Biochemist: What is the target, and where does the antibody sit on it?

Structural biologist: It is a barstar (barnase inhibitor) domain-containing protein from Planctomycetia, possibly just one domain of it. The antibody Fv covers several strands, neighbouring loops and a few helical residues.

Biochemist: Here is the target sequence: MTVPFYDTLEAEPVDDLSCLVEVVRIYGFDWGRFDEDNWRELSRVYESLPGDVRLHAMPWWFGDDEDVPPFLSASVEPPGLQVYGVLPEADWWAWDEQFRSRAATLPCRSFN

And here are the starting heavy and light chains: VH: EVQLVQSGAEVKKPGSSVKVSCKASGGNFSRDWWSWVRQAPGQGLEWMGGIVPVLDFINYAQKFQGRVTITADESTSTAYMELSSLRSEDTAVYYCARYVIFGTRTVDGIASWGQGTLVTVSS VL: NFMLTQPHSVSESPGKTVTISCTRSSGSIGPAYVYWYQQRPGSAPTTVIYRNDKRPSGVPDRFSGSIDSSSNSASLTISGLKTEDEADYYCQSLDPSVFEYVFGGGTKLTVL

Co-folded model of the target and the binder:
Amino acid sequence: MTVPFYDTLEAEPVDDLSCLVEVVRIYGFDWGRFDEDNWRELSRVYESLPGDVRLHAMPWWFGDDEDVPPFLSASVEPPGLQVYGVLPEADWWAWDEQFRSRAATLPCRSFN
Amino acid sequence: EVQLVQSGAEVKKPGSSVKVSCKASGGNFSRDWWSWVRQAPGQGLEWMGGIVPVLDFINYAQKFQGRVTITADESTSTAYMELSSLRSEDTAVYYCARYVIFGTRTVDGIASWGQGTLVTVSS
Amino acid sequence: NFMLTQPHSVSESPGKTVTISCTRSSGSIGPAYVYWYQQRPGSAPTTVIYRNDKRPSGVPDRFSGSIDSSSNSASLTISGLKTEDEADYYCQSLDPSVFEYVFGGGTKLTVL
């Protein structure tokens, strides 16, 4: 059920007055075990999540500009899938819970 | 701004090993992807391997598997690349490069390059 | 495994626009970031585009990057060409199946 992850920046408030948090997380997918069906499934998971903003090259939620919060984006990195965002805390937890639940069947690896 | 300073040029005999260092100043050494890239004379760039220290995540290009060892010393913010069983075709400039894989709001350059270390392998 | 294919050389007159292509041979180009590097003779490479389309501080806005999913390619576009733009240019992206960064073969830009 649970996709492993490592936070380099736990959901941190941007300031005292907003409900925005800044997040940086790597989800521990094992890309070496991904086949074509796994990549298509990941794409379907992206489309199912709250706030989806379809862009050609890169998945975005809640916005499409890193300079204009809110936003959340994902990129394929060597140790896994990085997500980076500045968004309302409630939106982050709802997105994360749904993502980890819907992506749970994809090949994963643990962090050391 | 992150600066990367590499160890000096080396002349090596075939069959020996070389260890190149890359000292970082600034940035978050433990969370960055520290890569090693080489360039033979007149040739293009060739990725050799990398490390993310905080994750203890290390990977080597298949071409160098078994000959390359990449390590990091977090206390000195220094990455190392060791290439063994040197051959004349290993003559190249060896670069360290910093890739930020944990996103940030900063817009400064994400990849920083060291100045390069010439390794010459000759009999 | 995949290759990133770049033209061997391109040339154009000062003041004009050039586009350097970077085509991924298999798998989708979109999930991982594409980087572009400039290398002048005798120098270390420097980054001119990171994360597909972003410019580091100090890189002129006449440099731009883009992704075209339909041709499975990335492009570096340099408008208002200057003689100092004459250099080798490399694209780079991740091959997640083997956890390797892949460089394109490089493109020599000549400004005539």
């Amino acid at each position: 059920m649970t996709v492993p992850f490592y936070d380099t920046l736990e959901a941190e408030p941007v300031d005292d007055l907003s409900c925005l948090v800044e997040v940086v997380r790597i989800y521990g997918f094992d890309w070496g075990r991904f086949d074509e069906d796994n990549w298509r499934e990941l794409s379907r998971v992206y489309e199912s999540l709250p706030g989806d903003v379809r862009l050609h090259a890169m998945p975005w939620w809640f916005g499409d500009d890193e300079d204009v919060p809110p936003f959340l984006s994902a990129s394929v990195e060597p140790p896994g899938l990085q997500v980076y965002g500045v968004l309302p805390e409630a939106d982050w937890w709802a997105w994360d819970e749904q993502f980890r639940s819907r992506a749970a069947t994809l090949p994963c690896r643990s962090f050391n | 701004e992150v600066q990367l300073v590499q160890s000096g040029a080396e002349v090596k005999k075939p069959g020996s090993s070389v260890k190149v260092s890359c000292k970082a100043s600034g940035g978050n050494f433990s969370r960055d992807w520290w890569s090693w890239v080489r360039q033979a004379p007149g040739q293009g760039l060739e990725w050799m391997g990398g490390i993310v220290p905080v994750l203890d995540f290390i990977n080597y290009a298949q071409k160098f598997q078994g000959r390359v060892t990449i390590t990091a010393d977090e206390s000195t913010s220094t990455a190392y690349m060791e290439l063994s069983s040197l051959r004349s075709e290993d003559t190249a400039v060896y670069y360290c490069a910093r890739y930020v894989i944990f996103g940030t709001r900063t817009v400064d350059g994400i990849a920083s390059w060291g100045q390069g270390t010439l390794v010459t392998v000759s009999s | 495994n995949f290759m990133l294919t770049q033209p061997h050389s391109v040339s154009e007159s000062p003041g004009k626009t050039v586009t350097i292509s970077c085509t991924r041979s298999s798998g989708s180009i979109g999930p991982a970031y594409v980087y572009w590097y400039q290398q002048r003779p005798g120098s270390a490479p420097t980054t001119v585009i990171y994360r597909n389309d972003k410019r580091p501080s100090g890189v002129p806005d006449r440099f731009s990057g883009s992704i075209d999913s339909s041709s499975n390619s990335a492009s570096l576009t340099i408008s208002g060409l200057k003689t100092e733009d004459e250099a080798d240019y490399y694209c780079q992206s991740l091959d997640p199946s083997v956890f390797e960064y892949v460089f394109g073969g490089g493109t020599k830009l000549t400004v005539l």

How should I read the comparisons?

Structural biologist: The structures and effects on binding are all computed, so treat them as plausible estimates rather than measurements. Numbering is sequential along each chain. Each candidate is compared with its parent, the best design so far.

Biochemist: How does light proline 96 to leucine rank against the parent?

Structural biologist: Level with it in predicted binding. This CDR-L3 proline rests against target Trp31, Trp39 and Val76, while leucine keeps only Val76. Touching the two tryptophans from here seems dispensable.

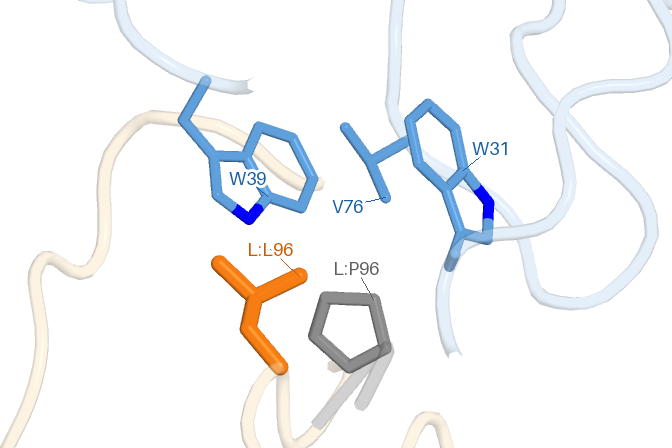
Light proline 96 to leucine, with the old side chain gray, the new one orange, and target Trp31, Trp39 and Val76 blue. These views use one predicted model apiece and draw its polar contacts as dashes; a bond that most other predictions lack is treated as absent in the text.

Biochemist: If the parent acquires heavy leucine 55 to tryptophan, which way does binding move?

Structural biologist: Probably nowhere; the prediction stays flat. Either side chain in CDR-H2 meets target Tyr6, Pro79 and Phe111. The large ring fits but finds no new partner.

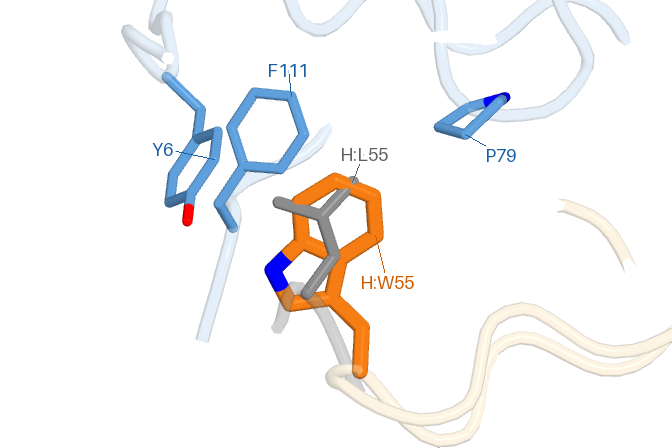
Heavy leucine 55 to tryptophan, beside target Tyr6, Pro79 and Phe111.

Biochemist: After heavy phenylalanine 57 to valine, does the antibody bind more or less avidly?

Structural biologist: Less avidly, the prediction suggests. The CDR-H2 ring lies against target Pro78, Pro79 and Arg109. Valine keeps Pro79 and picks up target Phe111, but loses the other two. Aromatic faces pack well on prolines, and a short, branched side chain is probably a poor substitute.

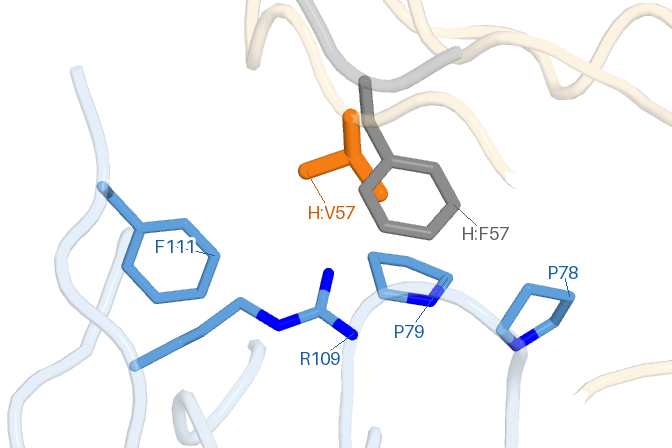
Heavy phenylalanine 57 to valine, with target Pro78, Pro79, Arg109 and Phe111.

Biochemist: Which direction does affinity take with heavy valine 54 to proline?

Structural biologist: Predicted affinity stays put. Valine packs against target Tyr6, whereas proline only grazes it, so this CDR-H2 contact appears to contribute little.

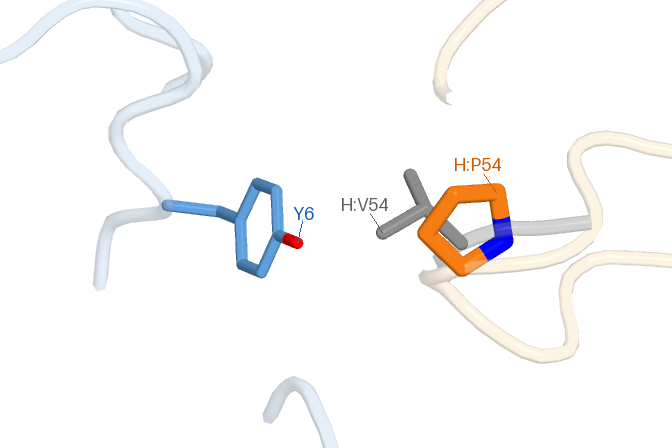
Heavy valine 54 to proline, next to target Tyr6.

Biochemist: Where does heavy aspartate 108 to lysine rank?

Structural biologist: Above the parent in modelled binding, so it becomes the new parent. Neither residue holds a steady target contact, but others in CDR-H3 change partners. Heavy Thr104 reaches target Leu9, and heavy Arg105 gains packing with target Val14 and a backbone hydrogen bond to target Glu22. Some contacts go, including the heavy Phe102 backbone bond to target Gln82. Reversing the charge may suit this acidic target, though the effect looks indirect.

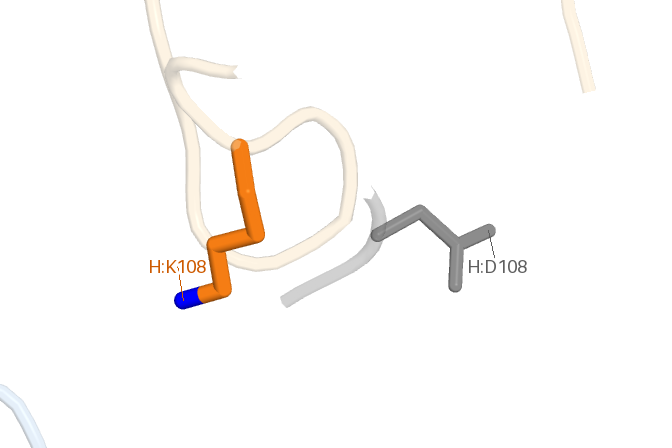
Heavy aspartate 108 to lysine, with the old binder laid onto the new pose and no target residue near enough to draw.

Biochemist: Suppose this parent takes light tyrosine 33 to aspartate. What happens to binding?

Structural biologist: It is expected to stay flat. The CDR-L1 tyrosine touches target Met58 and Ser75. Aspartate gives up both and puts a negative charge near target Glu77, while heavy Arg105 loses its packing with target Val14 and Glu22 and its salt bridge to the latter. That all sounds costly, so the contacts don't explain the tolerance.

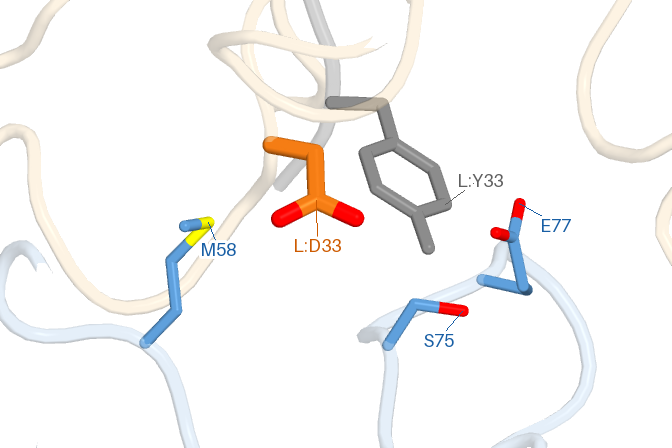
Light tyrosine 33 to aspartate, with target Met58, Ser75 and Glu77.

Biochemist: Is binding tighter or looser after light serine 97 to leucine?

Structural biologist: Looser, by prediction. This CDR-L3 serine just brushes target Trp31 and Gly32. Leucine also brushes target Phe34 and Trp39, without settling against any of them. It may be adding greasy bulk that never gets properly buried.

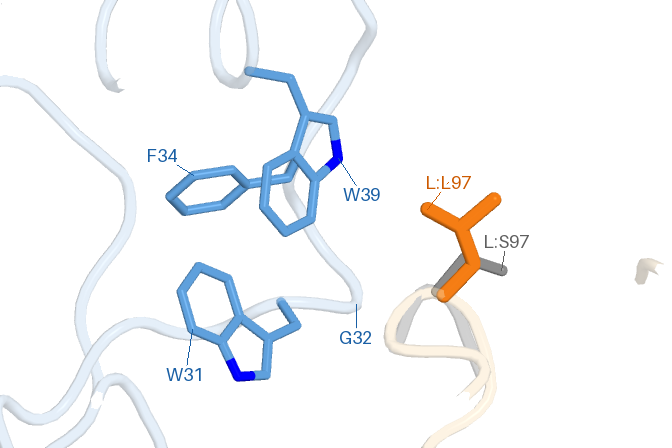
Light serine 97 to leucine, near target Trp31, Gly32, Phe34 and Trp39.

Biochemist: Where does affinity go with light tyrosine 101 to phenylalanine?

Structural biologist: Nowhere, as computed. Tyrosine leans on target Pro78, and phenylalanine has no lasting target contact. Neither that packing nor the hydroxyl seems essential.

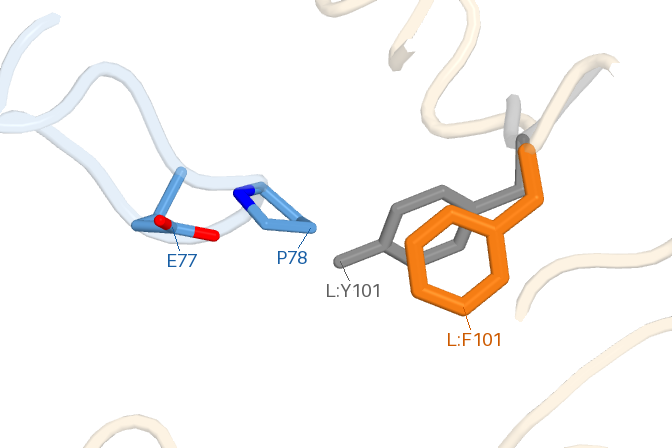
Light tyrosine 101 to phenylalanine, with target Glu77 and Pro78.

Biochemist: How does heavy phenylalanine 57 to tyrosine compare with the parent?

Structural biologist: Its predicted binding ranks below. The ring still meets target Pro78, Pro79 and Arg109, and tyrosine even adds a hydrogen bond to the backbone of that Pro78. The contacts don't account for the drop; perhaps stripping water from the hydroxyl costs more than the bond returns.

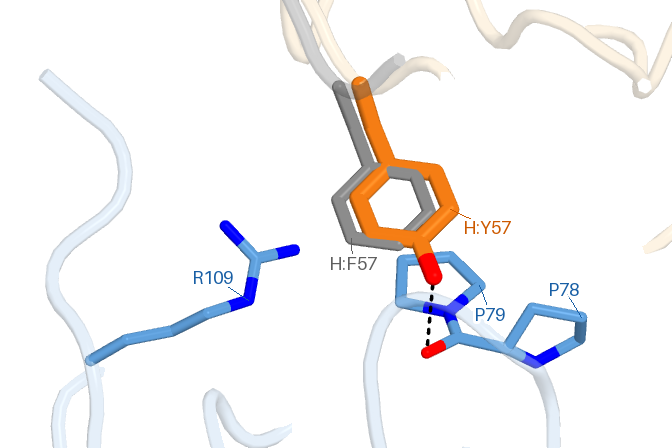
Heavy phenylalanine 57 to tyrosine, beside target Pro78, Pro79 and Arg109.

Biochemist: If the parent has light serine 97 to methionine, which way does binding go?

Structural biologist: Downward, in the prediction. Serine's glancing contacts with target Trp31 and Gly32 give way to equally faint ones with target Gly32, Phe34 and Trp39. Together with leucine, this suggests a preference for something small or polar. Both mutations also cost heavy Arg105 its salt bridge, but so does the tolerated light Asp33, so that alone is an unlikely cause.

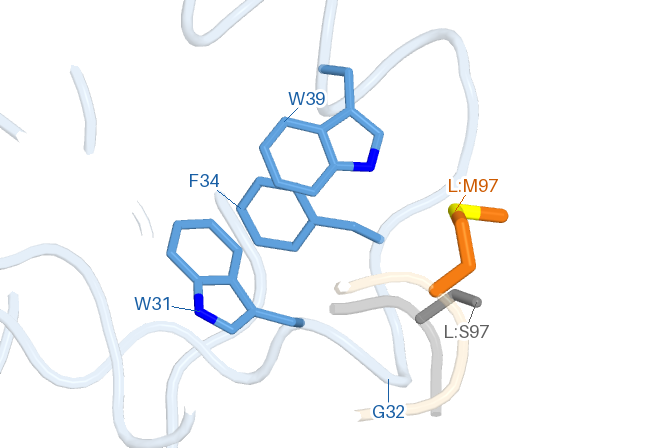
Light serine 97 to methionine, near target Trp31, Gly32, Phe34 and Trp39.

Biochemist: Does light proline 96 to lysine make binding more or less avid?

Structural biologist: Apparently neither; modelled binding looks unchanged. Like leucine here, lysine retains target Val76 and lets go of target Trp31 and Trp39. The position seems to accept quite different chemistries.

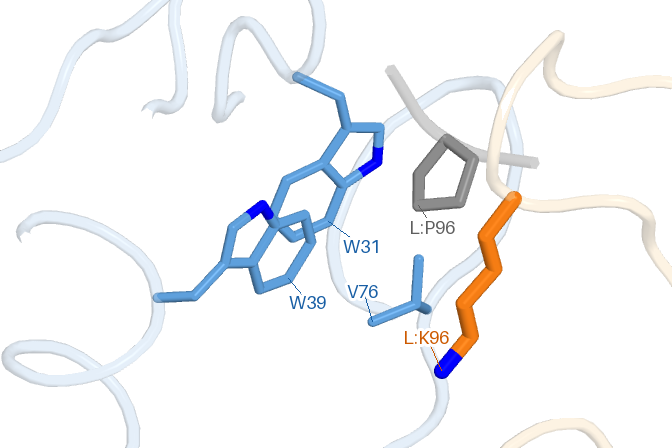
Light proline 96 to lysine, with target Trp31, Trp39 and Val76.

Biochemist: Which way does affinity move with heavy phenylalanine 102 to serine?

Structural biologist: Predicted affinity moves downward. This CDR-H3 ring covers target Tyr6, Thr8, Val24 and Ile26, a largely nonpolar patch on the strands. Serine only skims target Val24 and Gln82, presumably leaving that patch poorly covered.

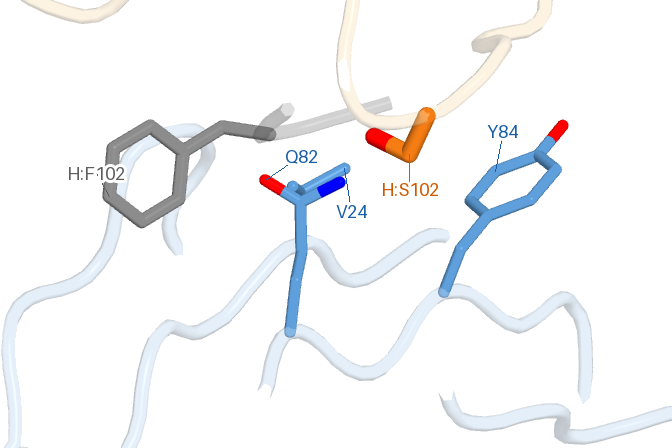
Heavy phenylalanine 102 to serine, with the old binder laid onto the new pose, near target Val24, Gln82 and Tyr84.

Biochemist: How should I rank the candidate with heavy glycine 103 to proline?

Structural biologist: Above the parent in computed binding, and the mutation is carried forward with heavy Lys108. Glycine hardly reaches target Val24, Gln82 and Tyr84, whereas proline packs against the last two. Heavy Thr104 gains a backbone hydrogen bond to target Tyr84, and heavy Lys108 forms a salt bridge with target Asp67, although heavy Ile101 and light Pro31 lose backbone bonds. Proline plausibly fills a gap while stiffening CDR-H3.

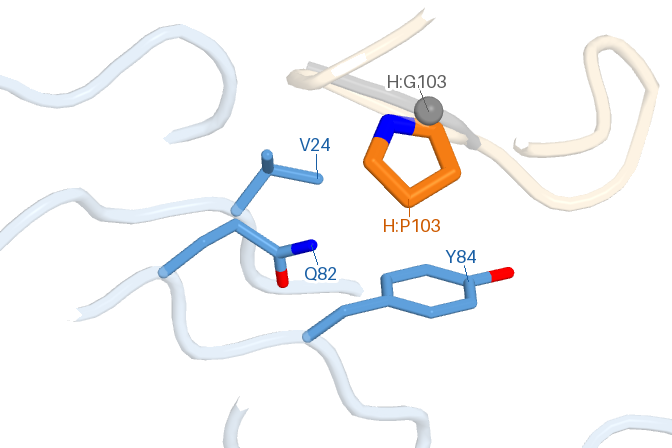
Heavy glycine 103 to proline, beside target Val24, Gln82 and Tyr84.

Biochemist: Imagine that parent with heavy phenylalanine 57 to serine. Where does binding go?

Structural biologist: It is expected to fall. Serine loses target Pro78 and scarcely reaches target Pro79 and Arg109. With valine and tyrosine also predicted to bind less well, this spot seems to want an aromatic ring without a polar tip.

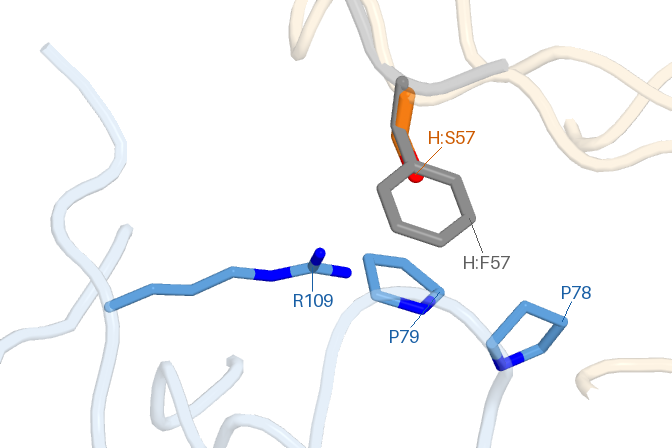
Heavy phenylalanine 57 to serine, with target Pro78, Pro79 and Arg109.

Biochemist: After light proline 31 to tryptophan, is binding stronger or weaker?

Structural biologist: Neither, as modelled. Both residues rest on target Trp39 from CDR-L1. Tryptophan restores a backbone-to-backbone hydrogen bond with target Val76, and light Lys54 replaces heavy Lys108 as the partner of target Asp67. Gains and losses may simply cancel.

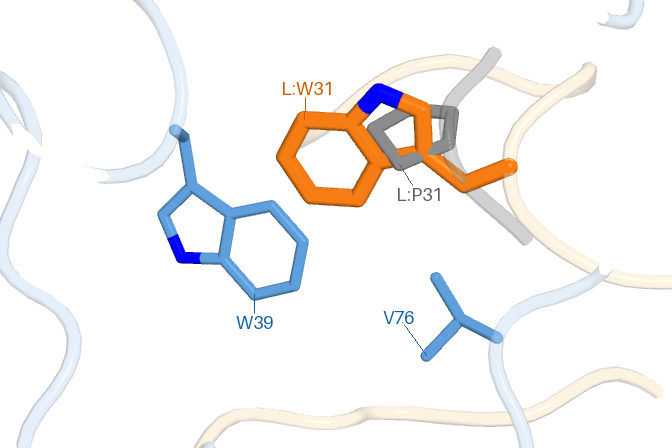
Light proline 31 to tryptophan, next to target Trp39 and Val76.

Biochemist: Which direction does affinity move with light phenylalanine 99 to valine?

Structural biologist: Upward, by prediction, and the mutation is kept. Phenylalanine contacts target Trp31, Gly32 and Pro78, while valine keeps only Pro78. Meanwhile light Pro31 regains its backbone bond with target Val76, and heavy Thr104 returns to target Leu9. The previous candidate recovers those too without benefit, so they are not a full explanation. A smaller CDR-L3 side chain may let the antibody seat more comfortably.

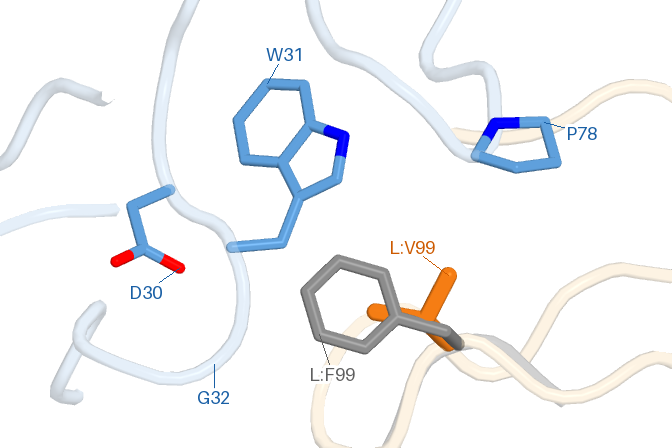
Light phenylalanine 99 to valine, with target Asp30, Trp31, Gly32 and Pro78.

Biochemist: Which design is best overall?

Structural biologist: The one combining heavy Lys108, heavy Pro103 and light Val99. Its predicted binding is far better than the starting design's, and its interface is modelled with confidence. Its sequence is: VH: EVQLVQSGAEVKKPGSSVKVSCKASGGNFSRDWWSWVRQAPGQGLEWMGGIVPVLDFINYAQKFQGRVTITADESTSTAYMELSSLRSEDTAVYYCARYVIFPTRTVKGIASWGQGTLVTVSS VL: NFMLTQPHSVSESPGKTVTISCTRSSGSIGPAYVYWYQQRPGSAPTTVIYRNDKRPSGVPDRFSGSIDSSSNSASLTISGLKTEDEADYYCQSLDPSVVEYVFGGGTKLTVL

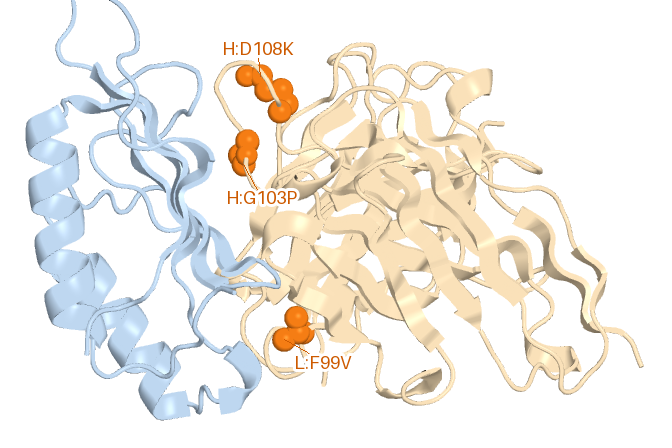
The whole final complex, with the target pale blue, the binder pale orange and the side chains that differ from the start as orange spheres.

Biochemist: So what does this target want from a binder?

Structural biologist: The predictions favor two phenylalanine anchors: heavy Phe57 against target Pro78, Pro79 and Arg109, and heavy Phe102 over the strand patch around target Val24 and Ile26. They also favor a rigid proline at heavy 103 against target Tyr84, lysine over aspartate at heavy 108 near target Asp67, and a compact valine at light 99 on target Pro78. Heavy 54 and 55 and light 31, 33, 96 and 101 tolerate the mutations tried, so touching the target does not make a residue critical. The predictions argue against shrinking either anchor, adding a hydroxyl to heavy Phe57, or replacing light Ser97 with a long hydrophobic side chain.